# Mutating a minibinder against a Streptomyces nucleic acid-binding protein

The target was a nucleic acid-binding protein from Streptomyces.

Target sequence: MATTYDFPSDLLAGQEELHQVRAELSALLKRLPWSVEPLDGFSDENGWRKVERPASPGWSADEQAEVEKLRRRERELAVFVSTHRYWSEITGPDQVTARSELKRAHEDPARKTPPGNT

Starting binder: QSLIEQLIDFIRRAIKSNELVDTGEFYDPKGSFDIDLVKSDGVIFQLVVRMRNGDGDVEIIDIDFQADEKTREEQFERLVRRLERIVERFFRR

Structure prediction before any mutation:
């Protein structure tokens, strides 16, 4: 079904900020050690494939707080988007499709909202 | 209990809860999950799983699905199979 949804501007802005927060959190996690707590290195073949990890110094309290702040903001935005009253205007089975299209709305060159940077 | 079993158990409980958002965090020597399950209308669910391995790779699974009362078991089983493939692939590296 080729359907164009006219998303409210606040919903679009919320989704765009959600994309930004998720990107920031992922980038932060990529820079942090693999474990929150300090741990020795190990080698493990249980379950998936053989896995080797270097020793981890863990995360500092400031690093943990930074991750927690971004995670909290992510959850706030996810709730805002998922519970937006706009979804009550989408009836029947189309709602899943509409929610999926919202996630891709930033790729639409015809979008009328001001560019939300990043 | 394995990481995937913890994820599955979390989703099973969260689908039945009355909370708008259920969150979970699970740690394992091979990596970790951060999980949100957000509910809308009681039948539309948004599952977000952030996976991190020990190499510093991070990947997000973001799935919307419908699981009304009569289709819930079938949709849950399909979700589990999909998650098993994605998780296995990600941690295989």

Every structure and effect on binding described here came from computational prediction, and none was measured.

## Trial 1: G54K and Q66Y

The binder's loop residue G54 grazed target W34 and R53, while Q66, on strand 4, just reached target V96. Compared with the parent sequence, here the starting binder, the double mutant showed essentially no change in predicted affinity. K54 brushed target E52 and Y66 lay against target G92 and P93. Contacts elsewhere were both gained and lost, perhaps cancelling out, and neither mutation was kept.

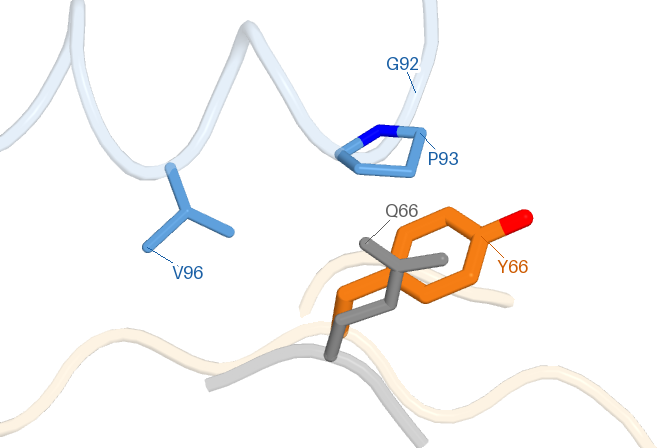
Q66Y beside target G92, P93 and V96, with the old side chain gray, the new one orange and target residues blue. Each close-up shows one of several predicted models, with close polar atoms joined by dashes; the text counts only contacts that most of the models share.

## Trial 2: I44V

Binder I44, on strand 3, rested against target R99. The short version for I44V was no predicted change in binding. Valine still met R99 and also touched target V96, so the missing methyl group seemed dispensable. The parent sequence stood.

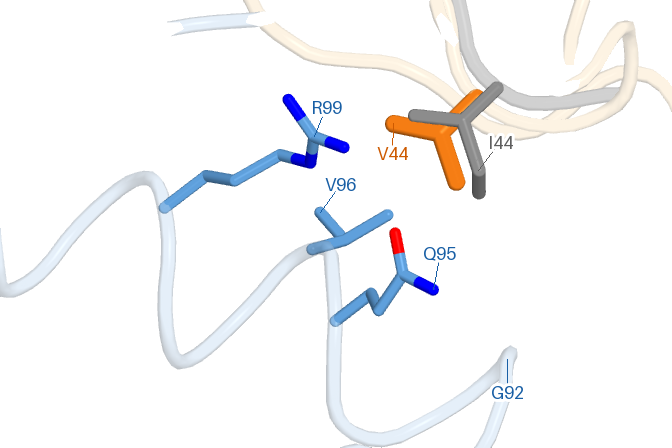
I44V with target G92, Q95, V96 and R99.

## Trial 3: R50Y and G54I

Binder R50, on strand 3, lay against target L25 and L29 and formed a salt bridge with E74, close to the target's positive R22 and R71. Binder G54 skimmed target W34 and R53. The predicted binding outlook was strongly negative, and both mutations were dropped. The binder could no longer be placed reliably. Losing the salt bridge may have hurt, but so may replacing a flexible loop glycine.

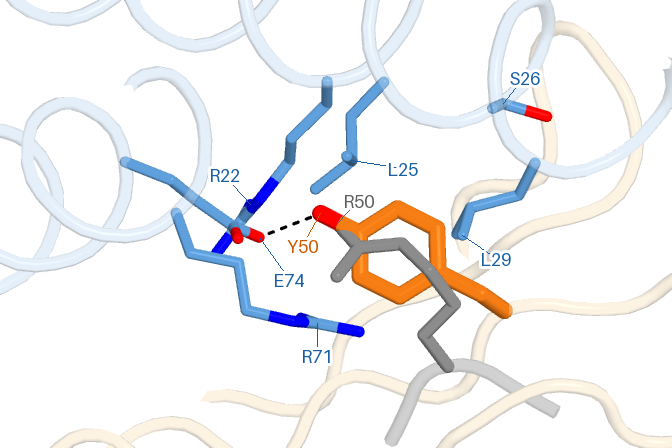
R50Y with target R22, L25, S26, L29, R71 and E74.

## Trial 4: D34F and E88D

Binder D34, on strand 2, leaned on target R71, whereas E88, on helix 2, had no lasting contact. Relative to the parent sequence, this variant showed a large loss of predicted affinity and was discarded. No trustworthy complex emerged. An aromatic ring might fit poorly beside R71, or aspartate might weaken the binder's helix.

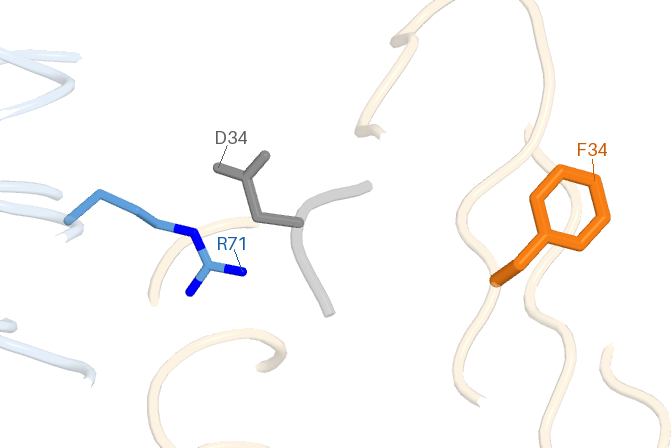
D34F near target R71, with the variant laid onto the parent's pose.

## Trial 5: S40E

Binder S40, on strand 2, hydrogen-bonded to target R99. In short, S40E was predicted to weaken binding, and serine stayed. The binding mode was too uncertain to read contacts from. Although glutamate could in principle pair with arginine, it may have been too long for this spot.

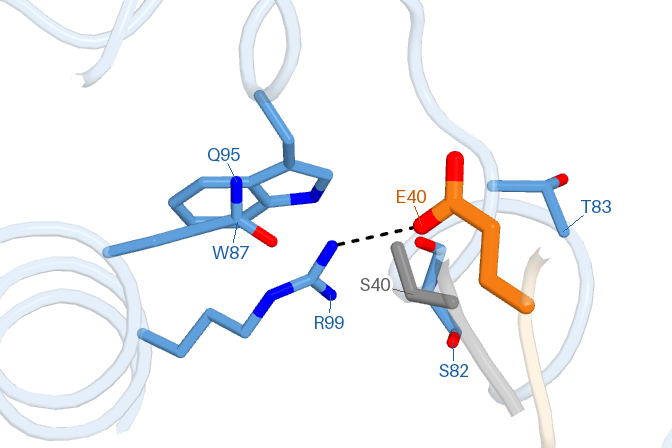
S40E with target S82, T83, W87, Q95 and R99.

## Trial 6: K30Q and D55A

Both positions lay in binder loops: K30 made a backbone hydrogen bond to target R53, which D55 only grazed. The modelled binding outlook was neutral. Q30 had glancing contacts with target F42, D44 and R53, and A55 had none that persisted. Neither charge appeared essential, and the parent sequence was retained.

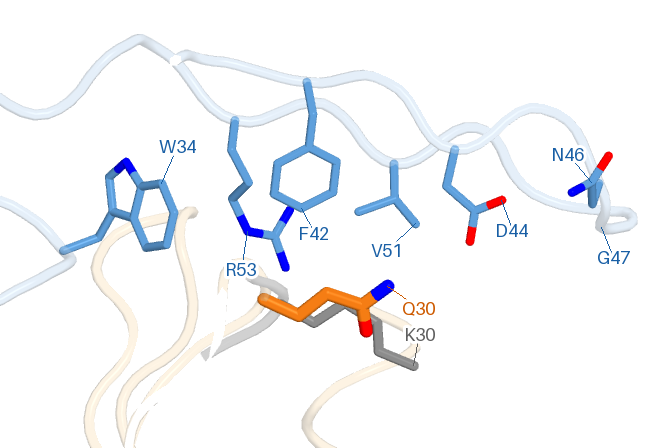
K30Q among target residues including F42, D44 and R53.

## Trial 7: F91Y

Binder F91, on helix 2, made no consistent contact with the target. Against the parent sequence, the binder carrying F91Y gained predicted affinity and became the new parent. Tyrosine made no consistent contact either. Elsewhere, binder D62 and R93 gained backbone hydrogen bonds to target K103 and R49, respectively, and binder D64 met target R99, while some packing on target R75 and L29 disappeared. Any benefit seemed indirect, since the tyrosine's own contacts did not explain it.

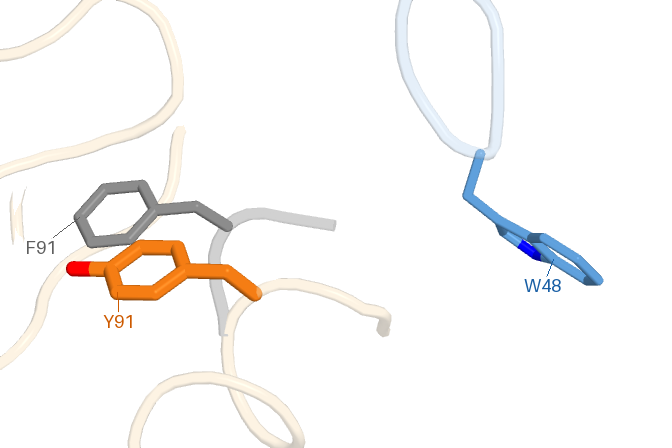
F91Y with target W48.

## Trial 8: D36H

Binder D36, on strand 2, formed a salt bridge with target R71 and touched R75, but sat near the target's negative E74. The short answer for D36H was better predicted binding, and it was carried forward. Histidine settled against E74, while binder V38 and Q46 engaged target S82 through packing and a hydrogen bond, respectively. Relieving repulsion between the carboxylates plausibly outweighed the lost salt bridge.

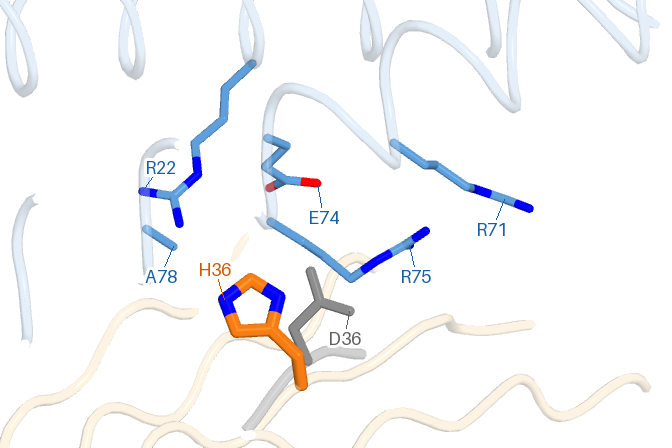
D36H with target R22, R71, E74, R75 and A78.

## Trial 9: Q66Y

Q66Y now came alone, at the strand 4 position that lightly touched target V96. The computed outlook for binding was neutral. The ring again lay on target G92 and P93, suggesting that covering this patch added little. Glutamine stayed.

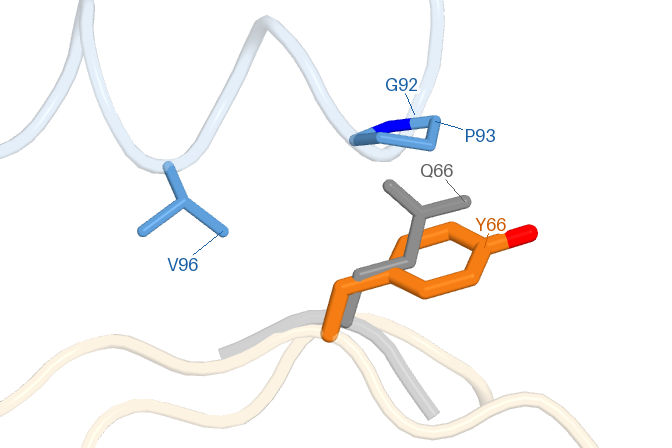
Q66Y with target G92, P93 and V96.

## Trial 10: G54N

The binder's loop glycine still sat at the fringe of target W34 and R53. Predicted affinity with G54N was about that of the parent sequence, so it was not adopted. Asparagine made the same faint contacts, though binder K30 lost its backbone hydrogen bond to target R53. The loop apparently did not require glycine, which cast more suspicion on R50Y in trial 3 without clearing isoleucine.

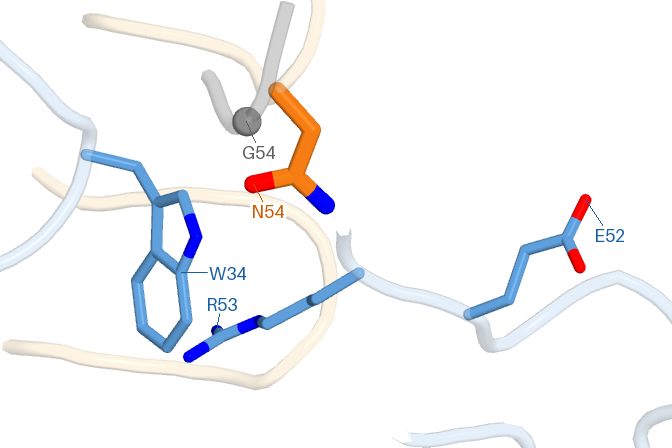
G54N with target W34, E52 and R53.

## Trial 11: S40V, R50S, I60E and R93L

Binder S40 touched target T83 and hydrogen-bonded to R99, while binder R50 met target L25 and paired with E74. Binder I60, on strand 4, lay against target R22, and the terminal R93 had no stable contact in this comparison. In brief, the set was predicted to weaken binding and was rejected.

V40 and S50 hardly reached the target, and L93 stayed free. E60 formed a salt bridge with target R22 but approached the like-charged E74. The new ion pair may not have repaid that repulsion and the lost polar contacts, though no single mutation could be blamed.

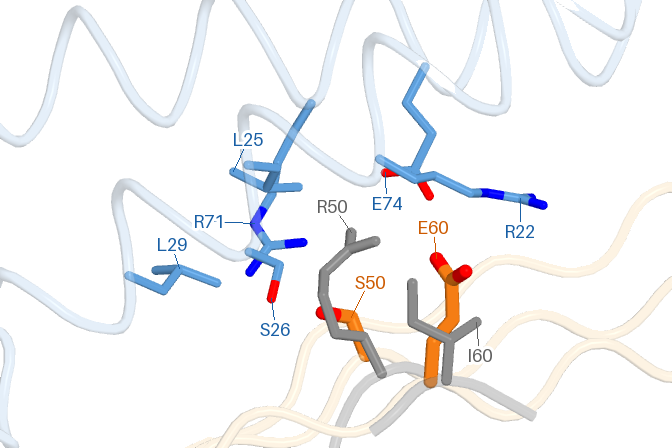
R50S and I60E with target R22, L25, S26, L29, R71 and E74.

## Trial 12: S40N, I44T, R50H and R52E

Binder S40 and I44 both contacted target R99, and R50 paired with target E74. Binder R52, on strand 3, rested on target W34 and hydrogen-bonded to the target backbone at L29, L32, P33 and W34. The computed binding outlook was sharply negative, and nothing was kept. There was no dependable complex to inspect. Glutamate cannot donate hydrogen bonds to backbone carbonyls as arginine does, but that was only one possible cause.

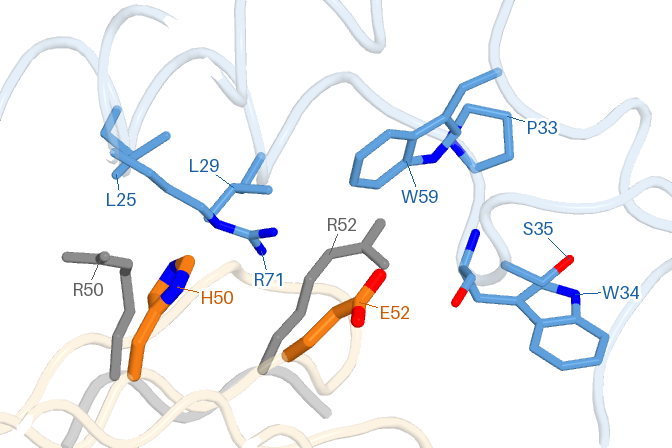
R52E and R50H, laid onto the parent's pose, with target residues including L25, L29, P33 and W34.

## Trial 13: P29E

The binder's loop residue P29 sat against target F42 and made a backbone hydrogen bond to target R53. Compared with the parent sequence, P29E left predicted affinity about the same. Glutamate preserved both interactions, implying that neither depended on the proline ring. The mutation was left behind.

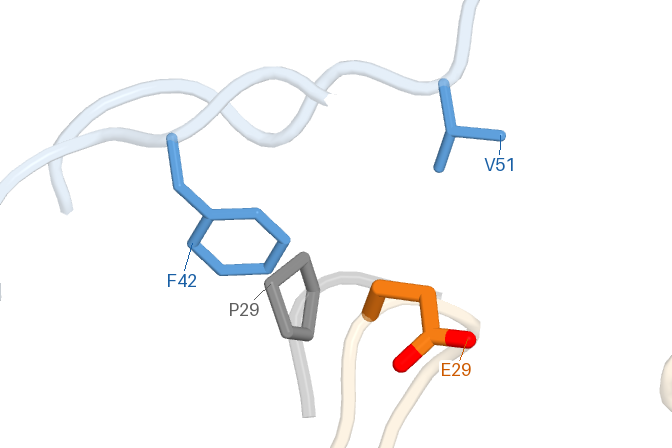
P29E with target F42 and V51, the old binder laid onto the new pose.

## Trial 14: G31A and Q46N

Binder G31, on strand 2, had no regular target contact, and Q46, on strand 3, hydrogen-bonded to target S82. The short version was a predicted improvement in binding, and both mutations entered the parent sequence. A31 remained uninvolved and N46 only brushed target S82 and K103, but binder H36 now reached target A78. Alanine may have steadied the strand, or the shorter amide may have let the sheet settle closer; the trial could not separate these.

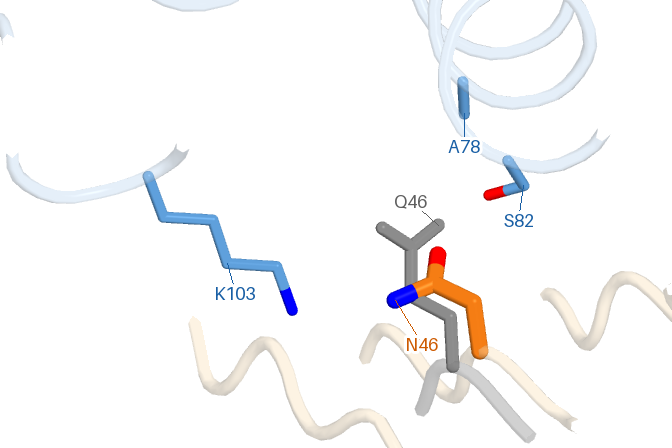
Q46N with target A78, S82 and K103.

## Trial 15: D34L, V48T, R52M and E88R

Binder D34 was salt-bridged to target R71 but close to E74, and V48, on strand 3, touched target R22. Binder R52 contacted target W34 and the neighboring backbone, while E88 had no steady partner on the target. The modelled binding outlook was positive, and all four were adopted.

L34 kept contact with target R71, T48 hydrogen-bonded to target R22, and M52 lay on target L29. Binder G24 gained a backbone hydrogen bond to R71, and binder R50 no longer crowded the charges of R22 and R71. Less repulsion and a polar partner for R22 were plausible reasons, though credit belonged to the group. The result also suggested that trials 4 and 12 had not suffered simply from losing D34 or R52.

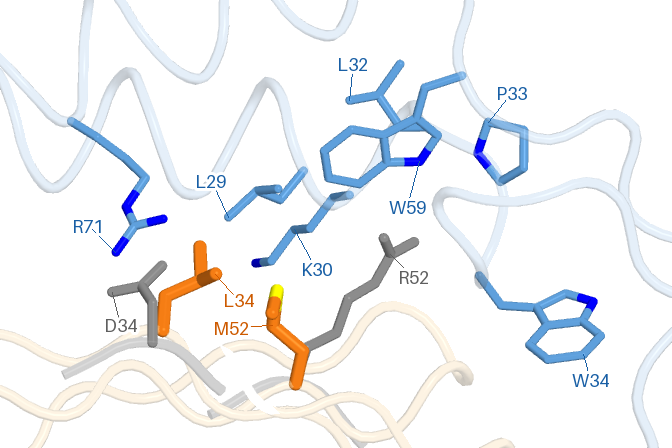
R52M and D34L with target residues including L29, W34 and R71.

## Trial 16: S40A

Binder S40 now hydrogen-bonded to the backbone of target S82. In comparison to the parent sequence, S40A lost predicted affinity and was not kept. Alanine touched S82 without that bond, and binder L20, T23 and G24 lost their respective contacts with target V79, R75 and R71. The hydroxyl probably helped seat the binder's sheet.

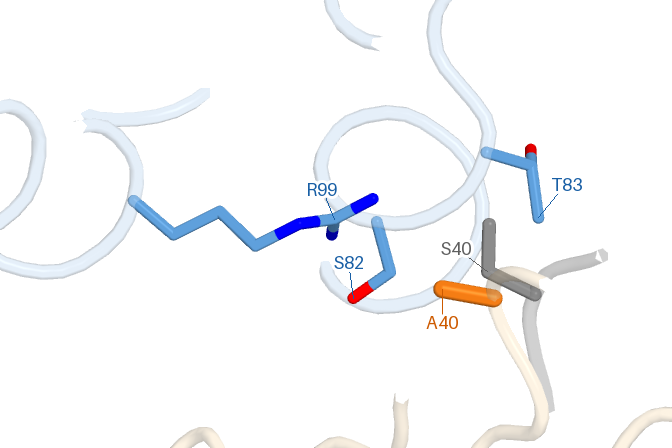
S40A with target S82, T83 and R99.

## The final design and what the predictions favored

The best design came from trial 15 and was predicted to bind far better than the start, with a confidently modelled interface. It carried G31A, D34L, D36H, Q46N, V48T, R52M, E88R and F91Y.

Final binder: QSLIEQLIDFIRRAIKSNELVDTGEFYDPKASFLIHLVKSDGVIFNLTVRMMNGDGDVEIIDIDFQADEKTREEQFERLVRRLERIVRRFYRR

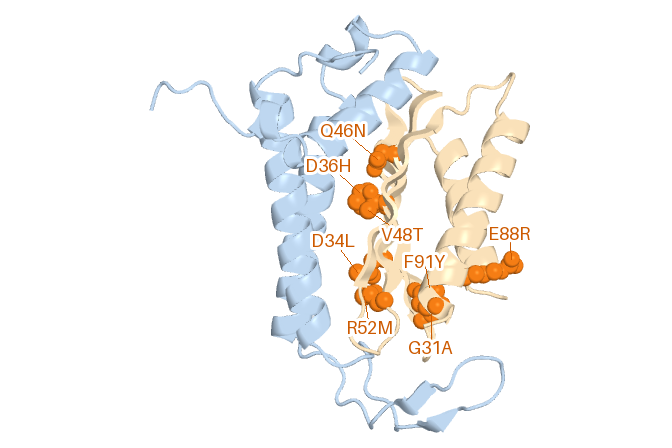
The final complex, with the target pale blue, the binder pale orange and side chains that differ from the start as orange spheres.

The predictions favored a binder sheet laid across the target's helices, with no acidic side chain close to target E74. Histidine at binder position 36 was the clearest case. Hydrophobic L34 and M52 against target R71 and L29, and polar T48 facing R22, were favored only as a group that included R88, just as A31 and N46 were favored only together. Y91 was predicted to help on its own, for unclear reasons.

The models also favored a small hydroxyl side chain at binder position 40, where alanine and glutamate each did worse. Arginine at 50, paired with target E74, looked worth keeping: every variant lacking it fared worse, though all carried other mutations. Binder V38, I44, V58 and I60 supplied hydrophobic packing, with valine tolerated at 44. Acidic D62 paired with target R22 and K103, and D64 with K103, although neither was tested.

On weaker evidence, the predictions argued against phenylalanine at 34 and glutamate at 52 or 60. They offered little reward for the substitutions tried at binder positions 29, 30, 54, 55 and 66.